# Editing a nanobody against a type I restriction enzyme domain

The starting design is a nanobody modelled against a helical surface of its target, a bacterial type I restriction enzyme endonuclease domain-containing protein. All structures and outcomes here are computed predictions, not assay results.

Target sequence: MLRRDRRYRFALPPVFACNNVRYRQEQILKEKAFYDILVRVRDNHSFPYAEEKCITLAKEIAKLVNDKAQYADWSTRDDIKSQLNMDLTVLLYRNGYPPEWDEEVFEKVMEQAENFKKNENE

Starting nanobody: QVQLQESGGGLVQAGGSLRLSCAASGNTSSIIWTGWYRQAPGKEREFVAGIYSSGSTEYADSVKGRFTISRDNAKNTVYLQMNSLKPEDTAVYYCAVIVRLRGSRRLADEYWGQGTQVTVSS

Predicted structure:
Amino acid sequence: MLRRDRRYRFALPPVFACNNVRYRQEQILKEKAFYDILVRVRDNHSFPYAEEKCITLAKEIAKLVNDKAQYADWSTRDDIKSQLNMDLTVLLYRNGYPPEWDEEVFEKVMEQAENFKKNENE
Amino acid sequence: QVQLQESGGGLVQAGGSLRLSCAASGNTSSIIWTGWYRQAPGKEREFVAGIYSSGSTEYADSVKGRFTISRDNAKNTVYLQMNSLKPEDTAVYYCAVIVRLRGSRRLADEYWGQGTQVTVSS
């Protein structure tokens, strides 16, 4: 095993490569979590919304959340939460997601975003 | 209720600049997004640029680096600065807003201006 590796002096993996891969994987997980929220709300309320639109919208939600959630105290700041609520309402509306459920989507998005933050602090 | 008035359109040579204005009146505190769309004869209306109440901006790929959207809250006016204009930018430009509704099943609605003509000659 070690003989076949032919590694130069020290163990793998390179710190930069590991961090880049982990960062990308975390973004994919965030997108999937927001996708699941959109699909669950759609199915629970029995309205049509295409799968590919859910995928695209979930990516946009992840970008929006990342922008607002990069501040350490974002989850306790009412001004940042209010901005996120308004911006999410626009994003859902412009993408044809029924506006009747945007508060439910927002509540689930916030809960999920706080869960991501908690896991990073472990 | 929100009323929108566009201005600043006109005839300009290719490479020139124009600044469009979208002045809003009525219940302007309910506006959560303002955007510019354009429609050339025989074509579908297409998105150009938008600005969220948070200040975040969006651009169509065809105008990135040439157009800039901005907002003056004191005047309830959103601007579209159009630089390096091309003949293919010729269209009627429309301002649109998304407003947030409260206490209704529909949580958002939209309002449109009547449009302003932009003509870019070679």

Residues are numbered sequentially along each chain, not by an antibody scheme. The binder's I32 and W33 (CDR1) and Y52 (CDR2) gather around target V90. Its S54 and E58 (CDR2) make polar contacts with target D87 and R94 respectively, while CDR3 lies against target Y93. Each variant edits the parent, the best nanobody so far, and is compared with it.

## 1. S54N

Binder S54 rests against target Q83 and hydrogen-bonds to target D87. Asparagine here is predicted to weaken binding. It still touches Q83 but loses the hydrogen bond, suggesting that serine's short hydroxyl side chain is better placed for the carboxylate.

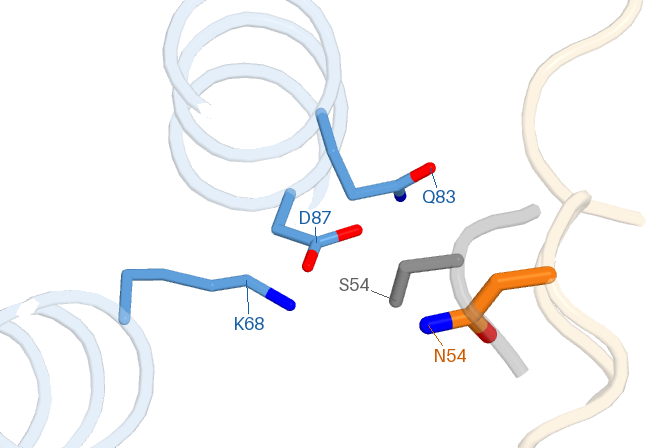
S54N, with the old side chain gray, the new one orange, and target K68, Q83 and D87 blue. Only one of the repeated predictions is pictured each time, with dashes for its possible hydrogen bonds; only those that persist from model to model count as bonds in the text.

## 2. Y52I

Binder Y52 lies against target D87 and V90. With isoleucine, the variant is expected to be a much weaker binder. No reliable pose emerges; a branched aliphatic group may be a poor substitute for the flat phenol ring.

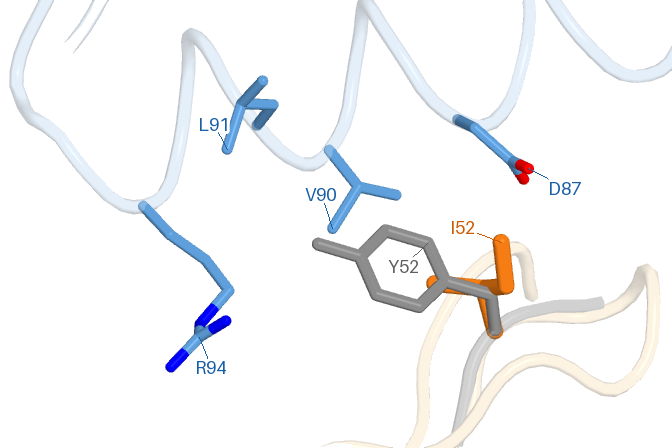
Y52I overlaid on the parent's pose, with target D87, V90, L91 and R94.

## 3. Y52F and R100P

These edits remove the hydroxyl from binder Y52, beside target D87 and V90, and replace CDR3's R100, which hydrogen-bonds to target N85. The pair is computed to be strongly unfavorable. The nanobody cannot be placed confidently, and either the missing polar groups or proline's backbone constraint could be responsible.

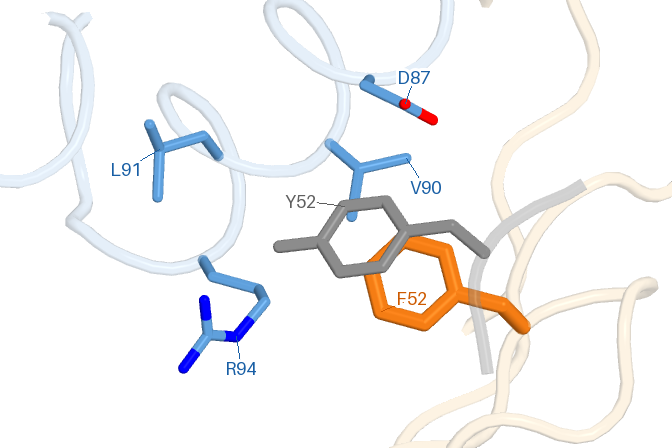
Y52F with target D87, V90, L91 and R94.

## 4. E58Y

Binder E58 forms a salt bridge with target R94. Tyrosine is predicted to weaken binding greatly. The pose is uncertain, but losing the negative charge opposite the arginine is a plausible cause.

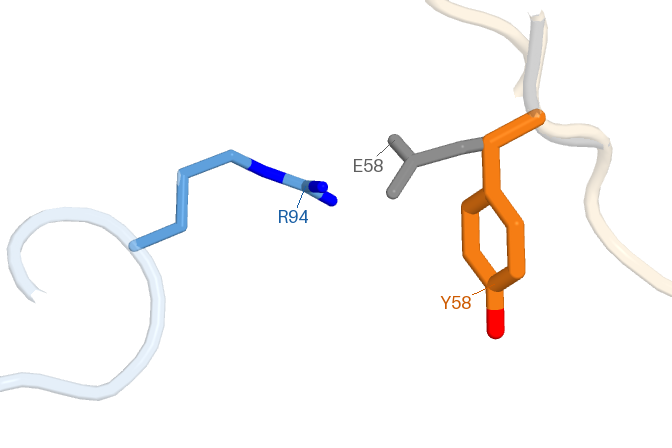
E58Y overlaid on the parent's pose, with target R94.

## 5. S56Y

Binder S56, in CDR2, only grazes target K68. Tyrosine is computed to be favorable, and this variant becomes the parent. The ring settles against target L64 and D67, probably covering surface that serine cannot reach. The gain comes although binder E110 loses contact with target Y93 and binder E58 now sits near the similarly charged target E60.

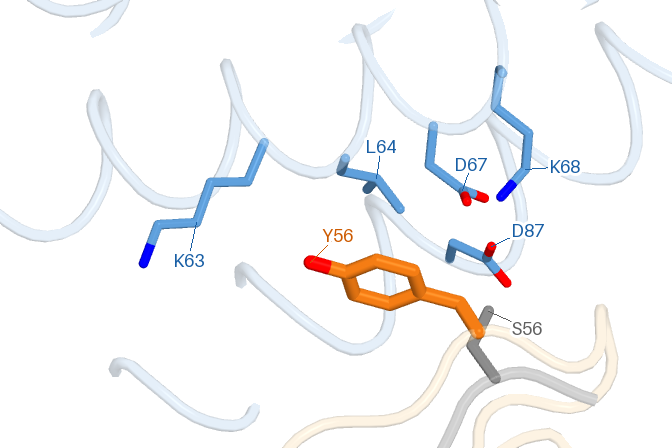
S56Y with target K63, L64, D67, K68 and D87.

## 6. E58D and R102P

Binder E58 pairs with target R94 near target E60, while R102, in CDR3, has no lasting target contact. Together the edits are predicted to strengthen binding, and both are carried forward.

Binder D58 keeps the salt bridge and the acidic neighbor, and P102 makes no steady contact. Binder S54 gains a hydrogen bond to target K68, and binder E110 regains target Y93. A shorter acid may fit better, or proline may stiffen the loop; neither edit can be credited alone.

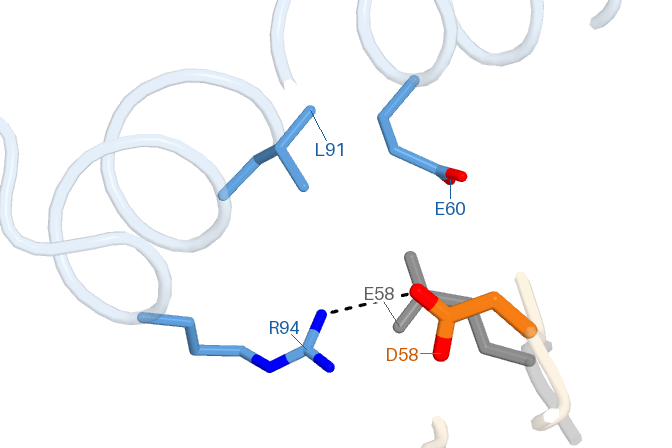
E58D with target E60, L91 and R94.

## 7. Y52F and S53T

In this parent, binder Y52 touches target D87 and V90 and also hydrogen-bonds to target R94; binder S53 brushes target M86. The variant is expected to be a far weaker binder. It has no dependable pose. Phenylalanine cannot make the hydroxyl's hydrogen bond, a possible cause, though threonine may also contribute.

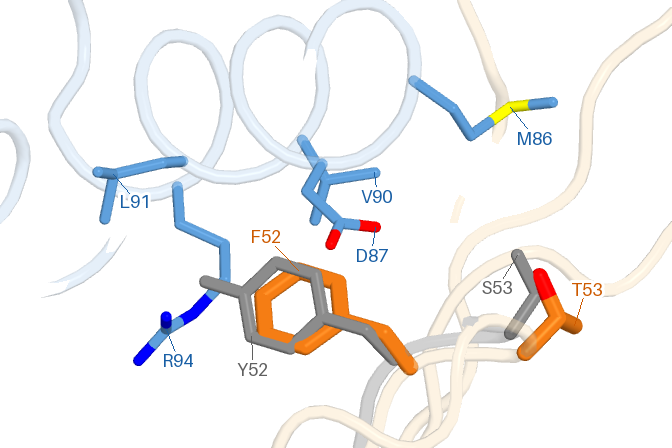
Y52F and S53T overlaid on the parent's pose, with target M86, D87, V90 and R94.

## 8. Y52L and Y56F

Binder Y52 contacts target D87, V90 and R94, and binder Y56 covers target L64 and D67. Replacing both tyrosines is computed to be highly unfavorable. Without a trustworthy pose, contacts cannot explain the result or separate the edits.

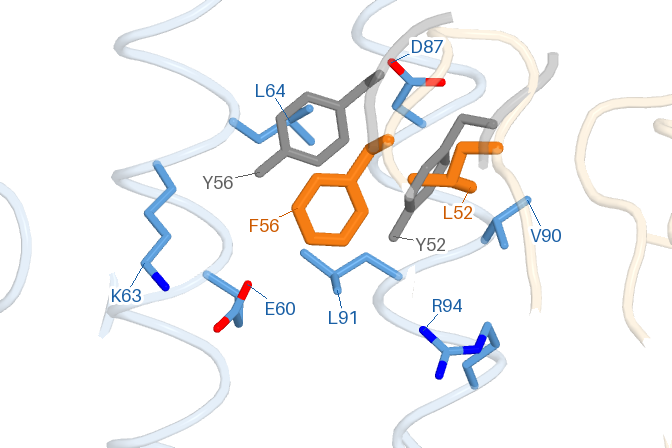
Y52L and Y56F with target residues including L64, D87, V90 and R94.

## 9. S53F and Y56N

Binder S53 scarcely reaches target M86, whereas binder Y56 sits against target L64 and D67. These edits are predicted to weaken binding sharply. F53 meets target Q83 and M86, but N56 only skims the surface, and binder S54 loses its bond to target K68. The missing tyrosine ring, the added bulk at 53, or both may be responsible.

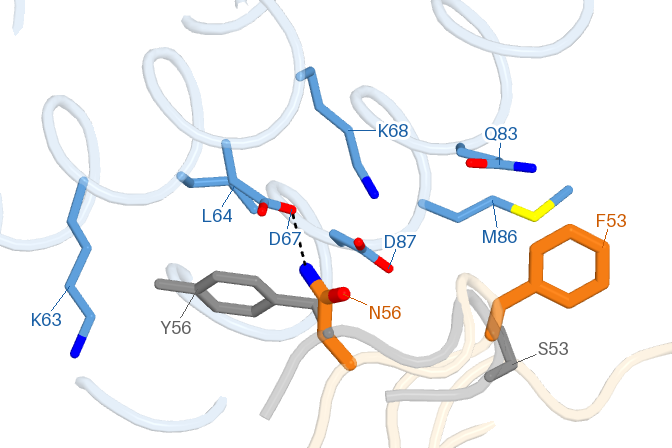
S53F and Y56N with target residues including L64, D67, Q83 and M86.

## 10. I32V

Binder I32 touches target M86 and V90. With valine, one carbon smaller, the variant is expected to be a stronger binder and becomes the parent. V32 keeps both contacts, and binder L107 now lies against target T89, V90 and Y93. The smaller side chain may leave CDR3 room to settle onto this largely nonpolar patch.

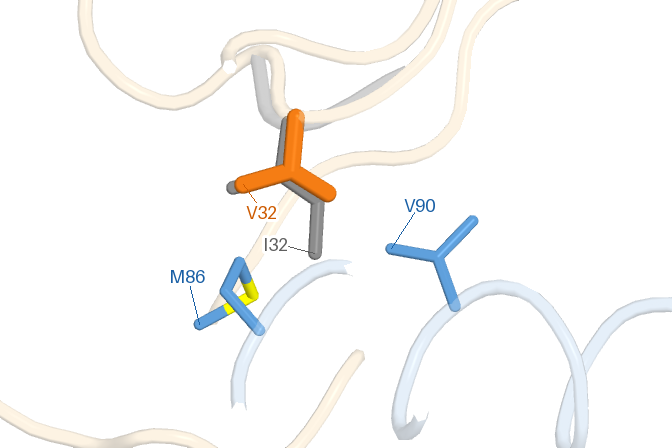
I32V with target M86 and V90.

## 11. Y56T

Binder Y56 lays its ring against target L64 and D67. Threonine is computed to be unfavorable. It touches target D67 and hydrogen-bonds to both D67 and K68, but no longer reaches L64. Covering that leucine seems worth more here than polar bonds that must compete with water.

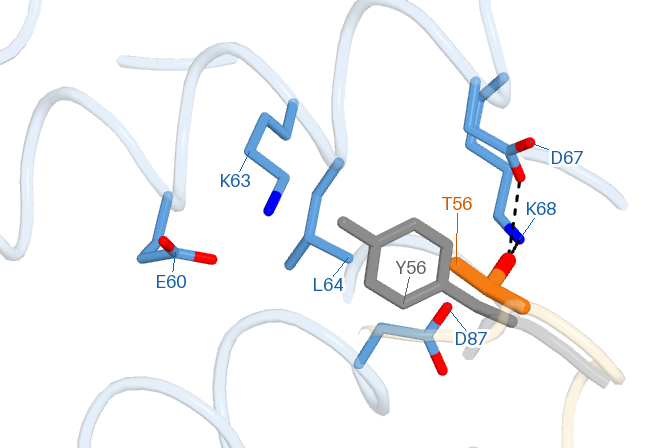
Y56T with target residues including L64, D67 and K68.

## 12. W33A

Binder W33 spans target V90 and R94. Alanine is predicted to weaken binding substantially. It reaches only V90, suggesting that the broad indole matters for its packing against the arginine.

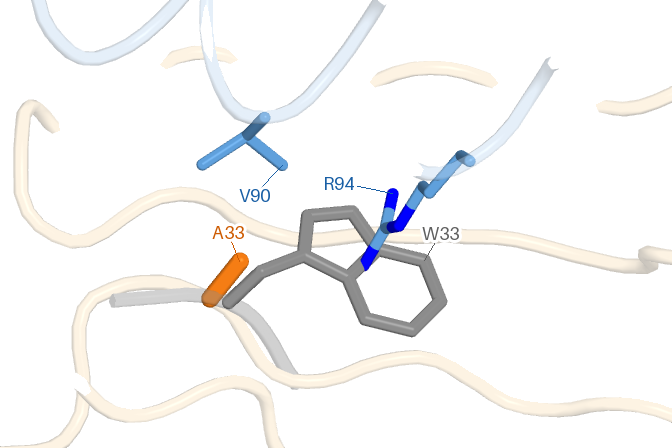
W33A with target V90 and R94.

## 13. S54P and R106E

Binder S54 hydrogen-bonds to target K68 and D87 and touches Q83; binder R106, in CDR3, has no persistent partner. The combination is computed to be very unfavorable. No reliable pose results. Proline lacks serine's hydroxyl and could distort CDR2, but the charge reversal may matter too.

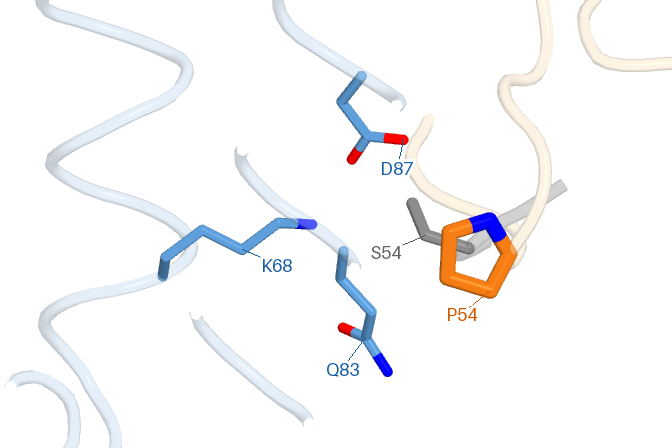
S54P overlaid on the parent's pose, with target K68, Q83 and D87.

## 14. Y52L

Binder Y52 rests on target D87 and V90 and hydrogen-bonds to target R94. With leucine as its sole edit, the variant is expected to be a much weaker binder. L52 still touches D87 and V90 but loses the hydrogen bond. Binder S54 also loses its bond to target K68, and binder R105 its salt bridge to target E103. Nonpolar contact alone appears insufficient at 52.

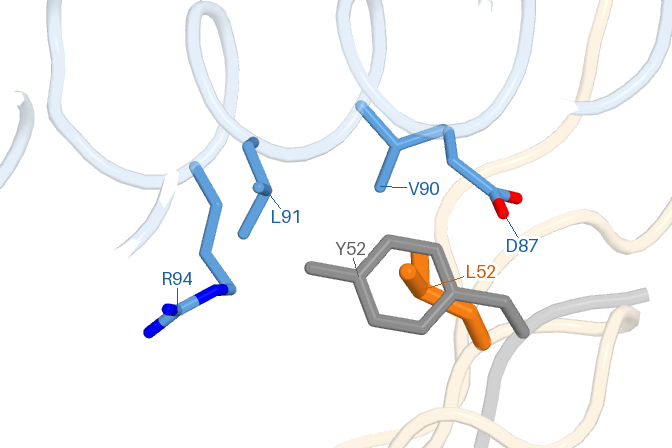
Y52L with target D87, V90, L91 and R94.

## 15. W33D

Binder W33 covers target V90 and R94. Aspartate is predicted to weaken binding severely. The pose is unresolved. Although an acid could pair with arginine, this result, like alanine's, suggests that the site needs a large packing surface.

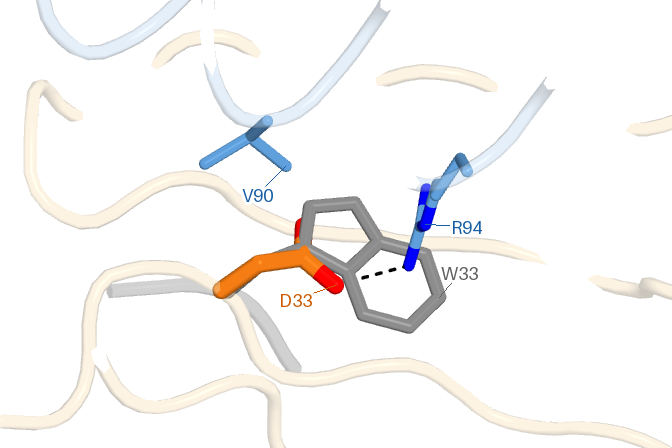
W33D with target V90 and R94.

## The final design and what the target wants

The best design is variant 10, carrying I32V, S56Y, E58D and R102P. It is expected to be a much stronger binder than the start, and its interface is modelled with confidence.

Final nanobody: QVQLQESGGGLVQAGGSLRLSCAASGNTSSIVWTGWYRQAPGKEREFVAGIYSSGYTDYADSVKGRFTISRDNAKNTVYLQMNSLKPEDTAVYYCAVIVRLPGSRRLADEYWGQGTQVTVSS

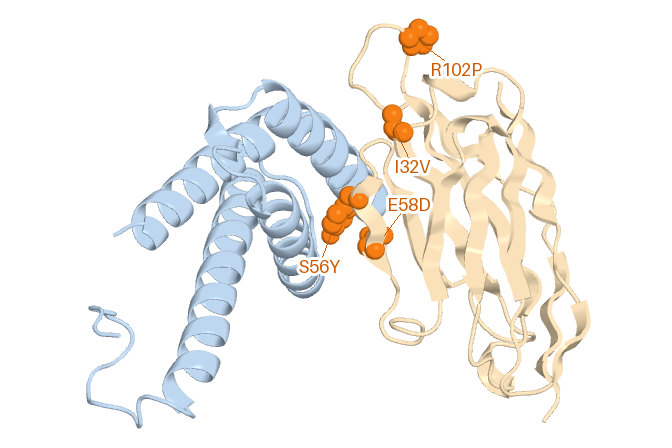
The final complex, with the target pale blue, the binder pale orange, and side chains that differ from the start as orange spheres.

The predictions favor an aromatic core over target D87, V90 and R94, supplied by tryptophan at binder position 33 and tyrosine at 52. Around it, they favor valine at 32 against target M86 and V90, serine at 54 bonding to target K68 and D87, tyrosine at 56 covering target L64 and D67, and an acid at 58 facing target R94. In CDR3, binder I98, L107 and E110 meet target Y93, and binder R105 pairs with target E103, though no edit tests these positions.

The predictions argue against shrinking binder W33, replacing Y52 with an aliphatic residue, putting a small polar residue at 56, or giving up the hydroxyl at 54 or the charge at 58. Phenylalanine at 52 and proline at 54 or 100 also warrant caution, although each appears only alongside another edit.